# A minibinder against a cupin domain-containing protein

The binder covers a patch of loops, strands and a short helix on a cupin domain-containing protein from the Terrabacteria group. This surface mixes histidines, hydrophobic side chains and charged groups.

Target, possibly one domain of the protein: MSAFNELRSIRPQLLADGYLARAVHGQQLTLAVVEVEPGAVLPEHQHANEQSGMVITGSVVFRVGNETKTVEAGGTWRIPSGTPHTVTGGAEGAVVVDIFSPARDDWAARESLDPRPPQWPQTPSR

Starting binder, 88 residues: GMSKAELVEEIARRMRARGSPEEAVEIVRNVLSKVDFTEEQYEFIEKNKGIIVQMGGLFVKSEEEFYEKLKNMTLEELKELANYLSYP

Predicted complex (target, then binder):
């Protein structure tokens, strides 16, 4: 397996309604690029992984514990292990990058969809 | 698929790789060995080992509590928990 790949070549996984992820799994962390549909709500949840991330395009309304913020491109979050959080896609949706540690080995069981063009700034056609 | 012993050890291996305390790993190993899963539950867990790994990192306080939690879960509850724990 090559050390290199392209978003367009990673089969996406629908992790929740309106939350489409493309994951790069290492042994110790997962990098995920998530496409968030406008207004899509990710119900409050938690996981043992620590999570950090940022908005690449668009915006999300993010609640981490009891702290809520509208996060726009360039904004970041840090979610300690076991902290409840929820997300709502902004009016234009969003593309976000998340990093989880340890790796999201629980995602291995999620159905992978057929390849489809990713949303990304300056994404090559095809 | 995997034997139950192989499944239990693979889950323990993943928990250790995530830095789980050995006490939590042993609780999970002991409980998984004791719970009498239906065939459908076993197949689901075998395909979704990450659920048990997540539960081990979040919810394990004592062997007795963890056993009662798993013993009493239906397949539908396992699936719902899997979704909850798998959200980004």
């Amino acid at each position: 397996m090559s050390a290199f790949n392209e978003l367009r070549s990673i089969r996406p996984q629908l992790l929740a309604d309106g939350y489409l992820a493309r994951a790069v799994h290492g042994q110790q962390l997962t990098l995920a690029v998530v496409e968030v549909e406008p207004g899509a709500v990710l119900p409050e949840h938690q996981h043992a992984n620590e999570q950090s991330g940022m908005v690449i395009t668009g915006s999300v309304v993010f609640r981490v514990g009891n702290e809520t913020k509208t996060v726009e491109a360039g904004g970041t979050w840090r979610i300690p292990s076991g902290t409840p959080h929820t997300v709502t896609g902004g009016a234009e949706g969003a593309v976000v990058v998340d990093i989880f540690s340890p790796a999201r080995d629980d995602w291995a069981a999620r159905e992978s969809l057929d390849p489809r063009p990713p949303q990304w700034p300056q994404t090559p056609s095809r | 698929g995997m034997s139950k012993a192989e499944l239990v050890e693979e889950i323990a291996r993943r928990m250790r790789a995530r830095g789980s305390p050995e006490e939590a790993v042993e609780i999970v190993r002991n409980v998984l060995s004791k719970v009498d899963f239906t065939e459908e539950q076993y197949e689901f867990i075998e395909k979704n080992k990450g659920i048990i790994v997540q539960m081990g990192g979040l919810f394990v306080k004592s062997e007795e509590e963890f056993y009662e939690k798993l013993k009493n879960m239906t397949l539908e509850e396992l699936k719902e928990l899997a979704n909850y724990l798998s959200y980004p």

All structures and binding effects described here are computed, not measured. Each candidate is compared with the reference, the best design so far. Mutated residues are the binder's, and the residues they contact are the target's.

## Leu58 to Ser, Ala82 to Pro, Ser86 to Asp

Leu58 rests on His47 and Ala48, Ala82 has no steady contact, and Ser86 hydrogen-bonds to Arg104, Trp107 and Arg110. Predicted binding is much weaker, with no reliable pose. Lost packing or a proline disrupting helix 6 could be responsible.

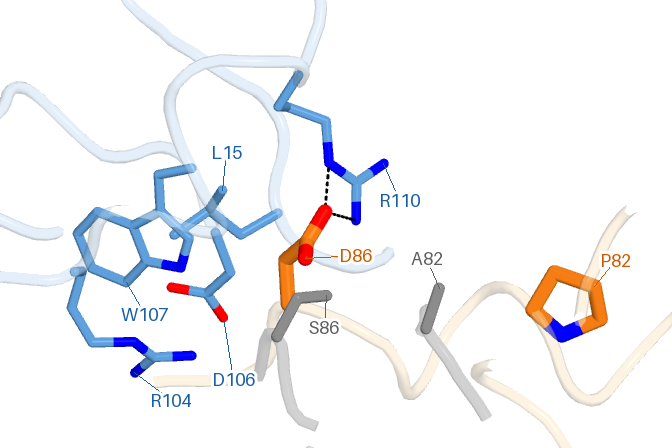
Ser86 to Asp and Ala82 to Pro near Arg104, Trp107 and Arg110, with old side chains gray, new ones orange and target residues blue. Dashes in these pictures mark polar contacts in a single prediction; only those that persist from model to model count as bonds in the text.

## Tyr87 to Arg

Tyr87, in the C-terminal tail, packs against Ala16, Leu42, Pro43 and His45, and its backbone bonds to Arg104. The candidate comes out behind in the prediction, its placement uncertain. A positive charge probably suits this largely hydrophobic spot poorly.

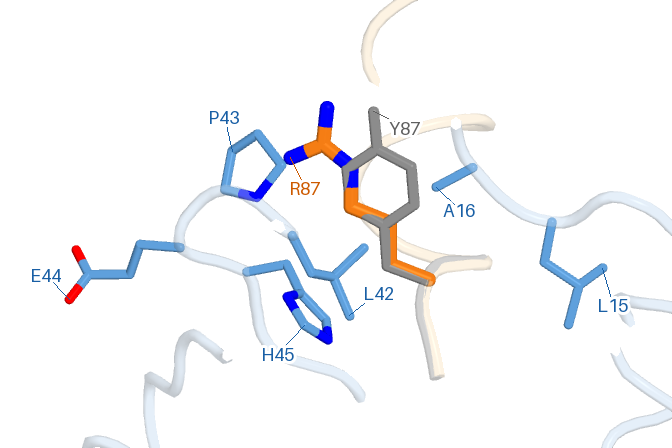
Tyr87 to Arg beside Ala16, Leu42, Pro43 and His45.

## Leu85 to Asp

Leu85, in helix 6, bonds to Arg104 through its backbone alone. The predicted loss is large, and no dependable pose emerges. Aspartate could offer the same bond, so the cause may lie in the binder's own packing.

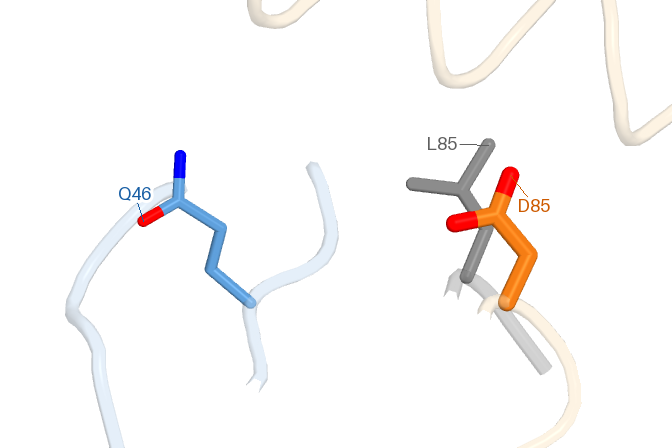
Leu85 to Asp near Gln46.

## Leu85 to Val, Tyr87 to Gln

Both original residues make backbone bonds to Arg104, and Tyr87 also covers the patch around Leu42. Predicted binding is weaker, and the docking is unclear. Glutamine may be too polar there, though valine could also unsettle the helix.

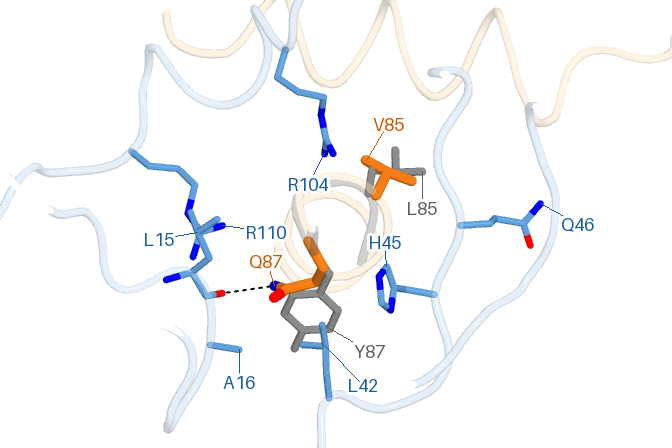
Tyr87 to Gln and Leu85 to Val near Leu42, His45 and Arg104.

## Arg14 to His, Ser86 to Leu

Arg14, in helix 1, forms a salt bridge with Asp105, while Ser86 bonds to Arg104, Trp107 and Arg110. This pair falls far behind in the prediction, without a settled pose. Histidine is shorter and mostly neutral, and leucine lacks a hydroxyl, so either may forfeit a polar contact.

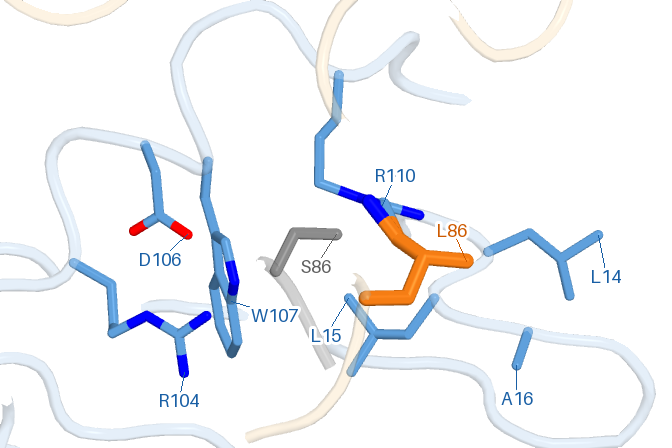
Ser86 to Leu among Arg104, Trp107 and Arg110.

## Ala82 to Ser, Asn83 to Val, Pro88 to Lys

Ala82 and Asn83 have no steady partners. The terminal Pro88 nestles against Leu15, Leu42 and Trp107, with backbone bonds to His45 and His85. A large predicted loss follows, and the binder cannot be placed reliably. Lysine may be too long and charged for that recess, although it is not tested alone.

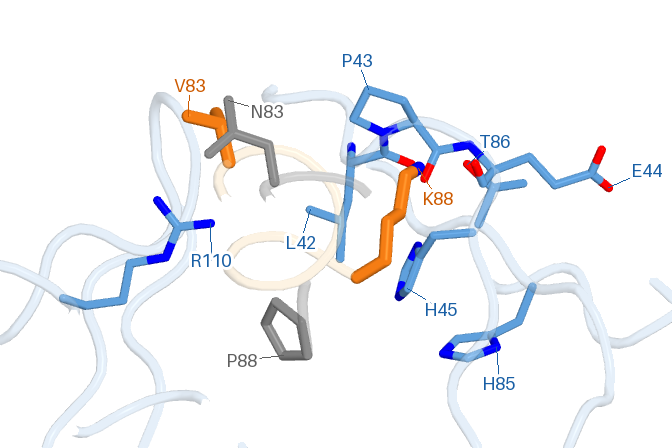
Pro88 to Lys and Asn83 to Val, overlaid on the earlier pose near Leu42, His45 and His85.

## Arg18 to Lys

Arg18, in helix 1, leans on Pro102 and pairs with Asp105. Predicted binding is essentially unchanged, and the reference stays. Lysine keeps both contacts and adds a hydrogen bond to the Ala103 backbone, apparently an even exchange.

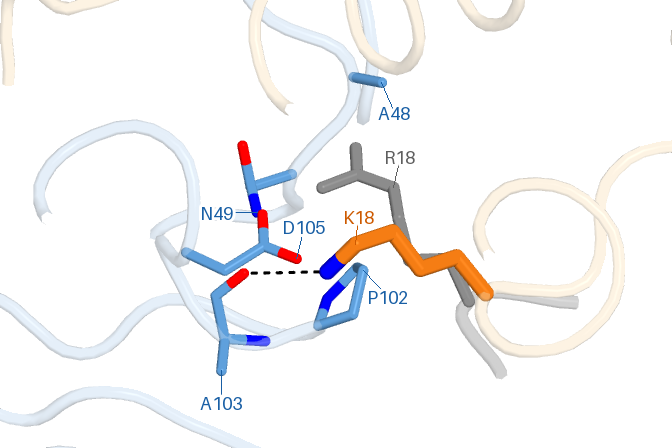
Arg18 to Lys beside Pro102, Ala103 and Asp105.

## Tyr84 to Thr, Tyr87 to Val

Tyr84 lies against His45 and Gln46, hydrogen-bonding to the latter, and Tyr87 covers the Leu42 patch. The candidate is far behind in the prediction and has no trustworthy pose. Two short, beta-branched side chains probably leave too much surface uncovered.

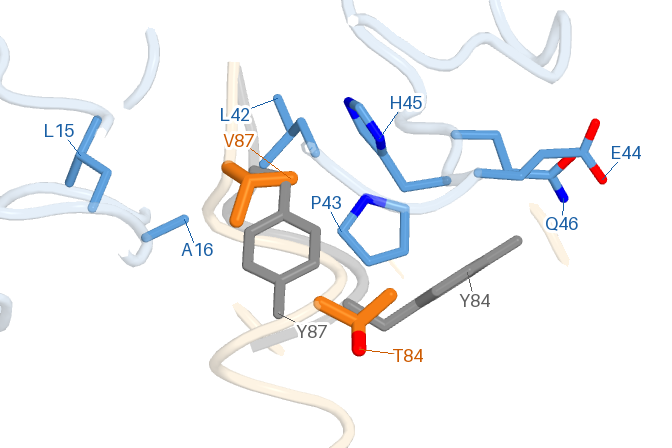
Tyr87 to Val and Tyr84 to Thr near Leu42, His45 and Gln46.

## Leu58 to Tyr, Tyr84 to Ser

Leu58, in helix 4, and Tyr84 together cover the target loop from His45 to Ala48. Predicted binding is much weaker, with the arrangement unresolved. Tyrosine might crowd the loop, or serine might fail to reach it.

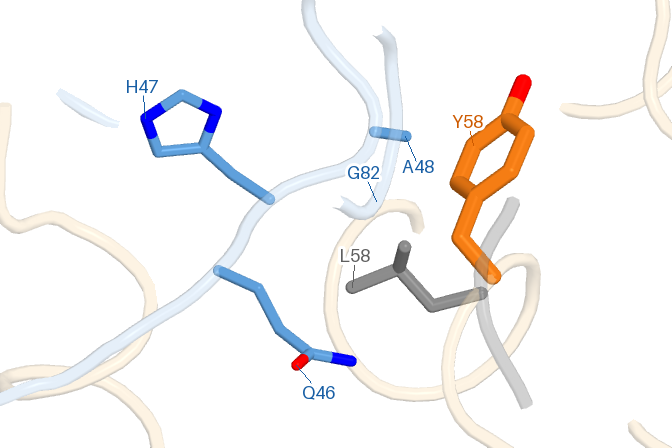
Leu58 to Tyr beside Gln46, His47 and Ala48.

## Arg18 to Phe

Arg18 contributes packing on Pro102 and a salt bridge to Asp105. Replacing it gives a predicted gain, and this candidate becomes the reference. Phe18 gives up the salt bridge but contacts Ala48 and Asn49 as well as Pro102. The broader packing seems worth more than the charge, perhaps because the binder's Arg14 still pairs with Asp105.

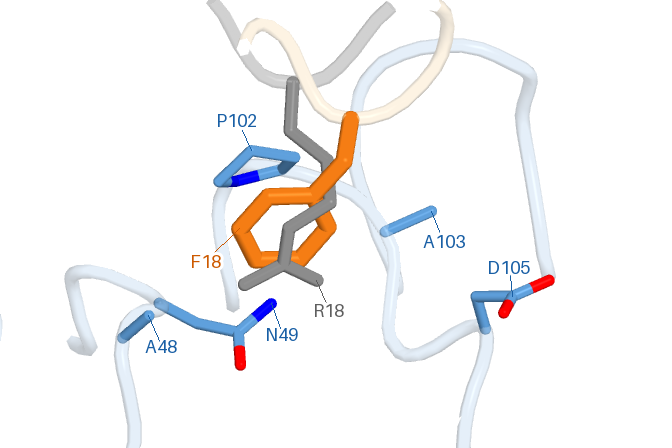
Arg18 to Phe among Ala48, Asn49, Pro102 and Asp105.

## Gln54 to Asn, Ser86 to Pro, Tyr87 to His

Gln54 packs on His47 and hydrogen-bonds to Asn49 and the Ala48 backbone. Ser86 bonds to Trp107 and Arg110, and Tyr87 spans the Leu42 patch. The predicted loss is large, leaving no credible pose. Shorter reach at 54, a distorted backbone at 86 and polarity at 87 could each contribute.

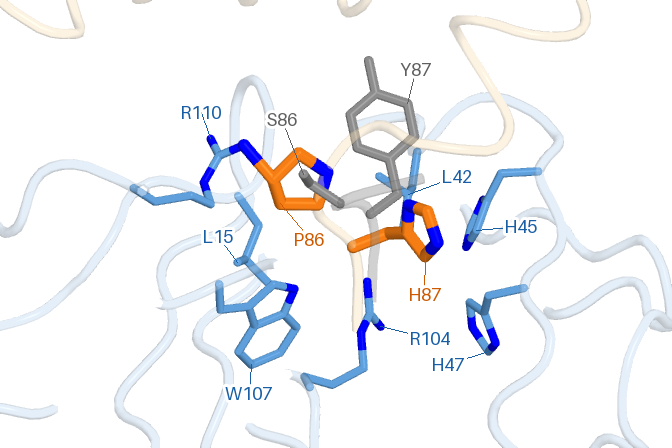
Tyr87 to His and Ser86 to Pro near Leu42, His45, Trp107 and Arg110.

## Ile51 to Phe, Tyr87 to Leu

Ile51, in helix 4, has no steady contact. Tyr87 touches Leu15, Ala16, Leu42, Pro43 and His45, and bonds to Arg104. The candidate comes out ahead in the prediction, and both mutations enter the reference. Phe51 only grazes Asp106, while Leu87 retains Leu42, His45 and the backbone bond. These contacts do not explain the gain, and neither mutation can be credited alone.

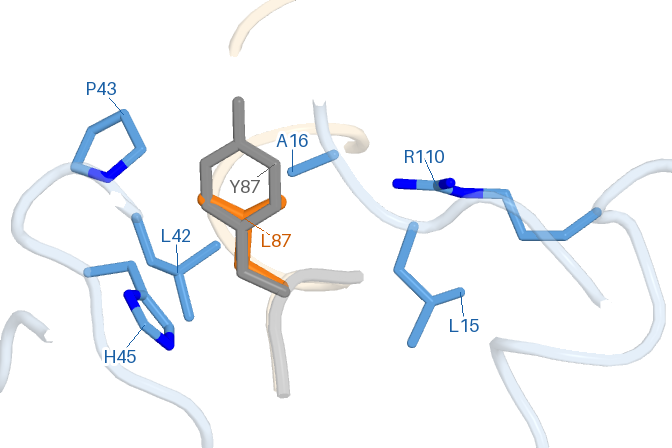
Tyr87 to Leu beside Ala16, Leu42, Pro43 and His45.

## Arg14 to Tyr, Gly50 to His

Arg14 pairs with Asp105, and Gly50, in helix 4, brushes Asp105 and Asp106. Predicted binding is far weaker, and the pose becomes uncertain. Tyrosine cannot form the salt bridge, and histidine may not fit where glycine sits.

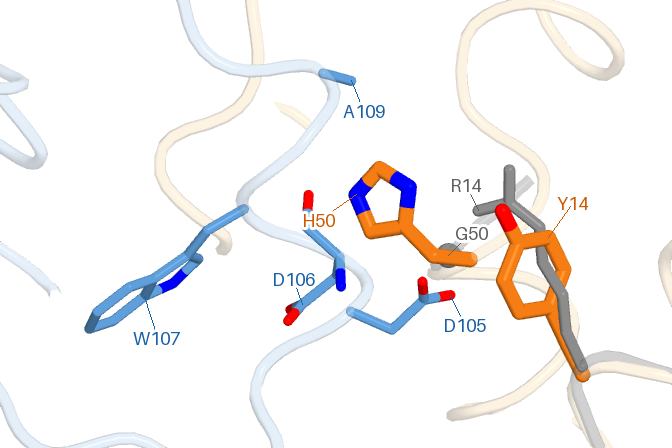
Gly50 to His and Arg14 to Tyr, overlaid on the earlier pose near Asp105 and Asp106.

## Leu58 to Met, Leu87 to Thr

Leu58 sits against Gln46, His47 and Ala48, and Leu87 against Leu42 and His45. The result is a large predicted loss with no reliable placement. Threonine may be too short and polar, but methionine's share cannot be separated.

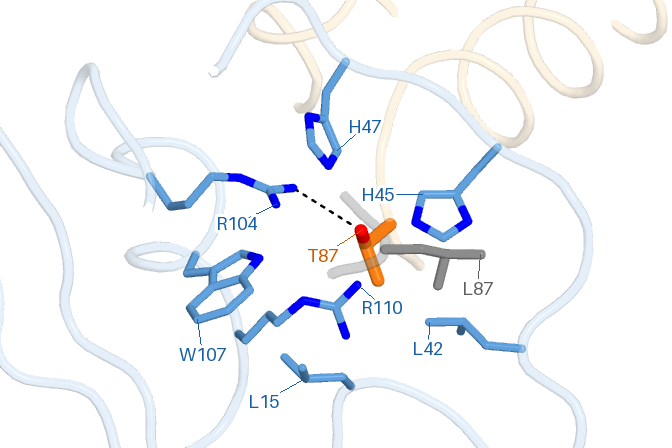
Leu87 to Thr near Leu42, His45 and Arg104.

## Arg29 to Lys, Asn83 to Trp, Pro88 to Ala

Arg29, in helix 2, has no steady contact, and Asn83 just skims Arg110. Pro88 packs on Leu15, Leu42 and Trp107 and bonds to His45 and His85. Predicted binding is stronger, so the reference takes all three mutations.

Trp83 now lies on Ala16 and Pro43, and Lys29 still has no steady partner. Ala88 keeps the backbone bonds but loses proline's packing, and the binder's Tyr84 no longer rests on His45 or Gln46. Tryptophan plausibly helps by covering surface that Tyr87 once occupied, though no candidate isolates it.

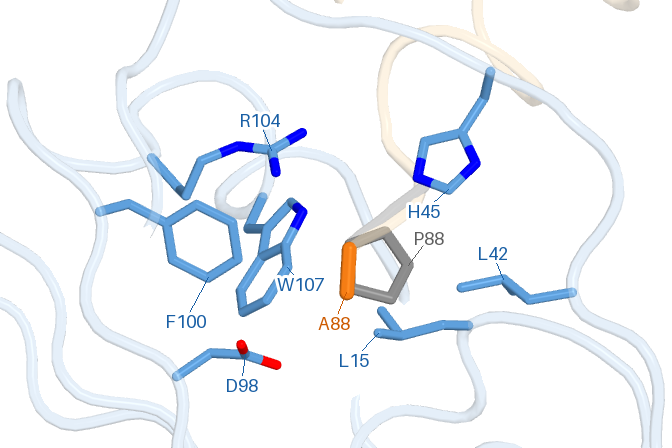
Pro88 to Ala near Leu15, Leu42, His45 and Trp107.

## Ala24 to Lys

Ala24, in helix 2, makes no steady contact with the target. The mutation lands far behind in the prediction, with no convincing pose. Interface contacts offer no explanation, and lysine may instead disturb the binder's fold.

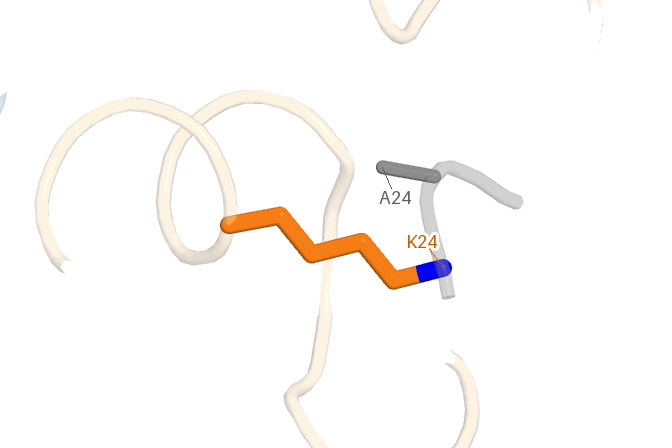
Ala24 to Lys, overlaid on the earlier pose, with no target residue near enough to draw.

## Leu87 to Ile

Leu87 packs against Leu42 and His45, with its backbone bonded to Arg104. Predicted binding is much weaker. Yet isoleucine keeps those contacts, and the binder's Tyr84 regains His45 and Gln46, so contacts alone do not explain the loss. Branching next to the backbone may strain the tail.

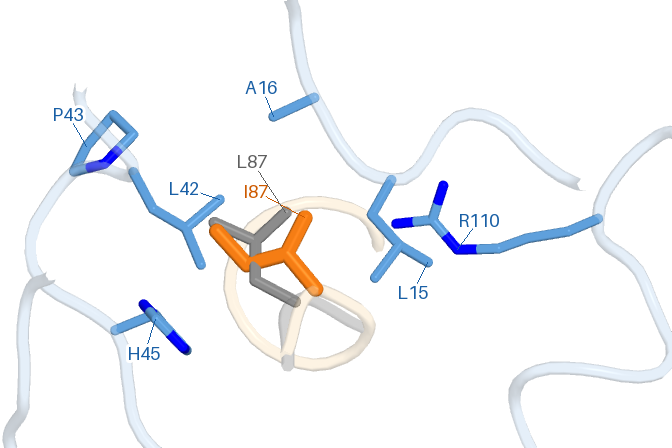
Leu87 to Ile beside Leu42, Pro43 and His45.

## The resulting design

The best design carries Phe18, Lys29, Phe51, Trp83, Leu87 and Ala88. Its predicted binding is far stronger than the starting binder's, and its interface is modelled with confidence.

Final sequence: GMSKAELVEEIARRMRAFGSPEEAVEIVKNVLSKVDFTEEQYEFIEKNKGFIVQMGGLFVKSEEEFYEKLKNMTLEELKELAWYLSLA

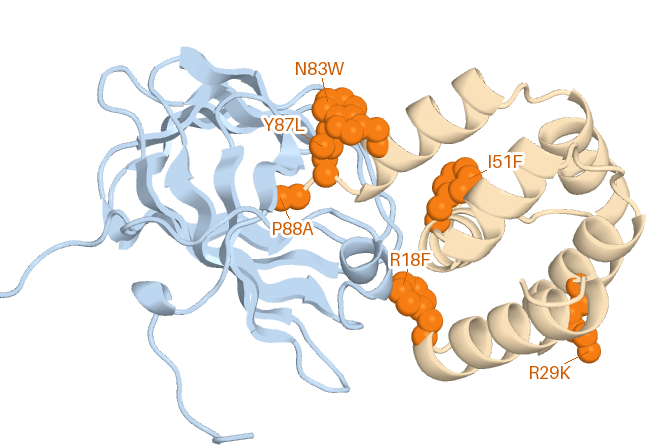
The final complex, with the target pale blue, the binder pale orange and side chains differing from the start as orange spheres.

## What this target wants

The predictions favor a binder whose residues 85 to 88 make backbone hydrogen bonds to the target's Arg104, Trp107, His45 and His85. Around these, the favored binder has leucine at 85, serine at 86 for Arg110, leucine or tyrosine at 87 against Leu42, and a compact residue at 88. The best design also places aromatic Trp83 and Tyr84 over the target's Pro43.

Elsewhere, the predictions favor phenylalanine at 18 against the target's Pro102, Ala48 and Asn49. They also favor keeping Arg14 for Asp105, Gln54 for hydrogen bonds to Ala48 and Asn49, and Leu58 for packing on His47, although these three are only changed alongside other residues.

Single mutations argue against aspartate at 85, arginine or isoleucine at 87, and lysine at 24. With less certainty, combined mutations argue against proline in helix 6, bulk at 50, lysine at 88, and other polar or beta-branched side chains at 87.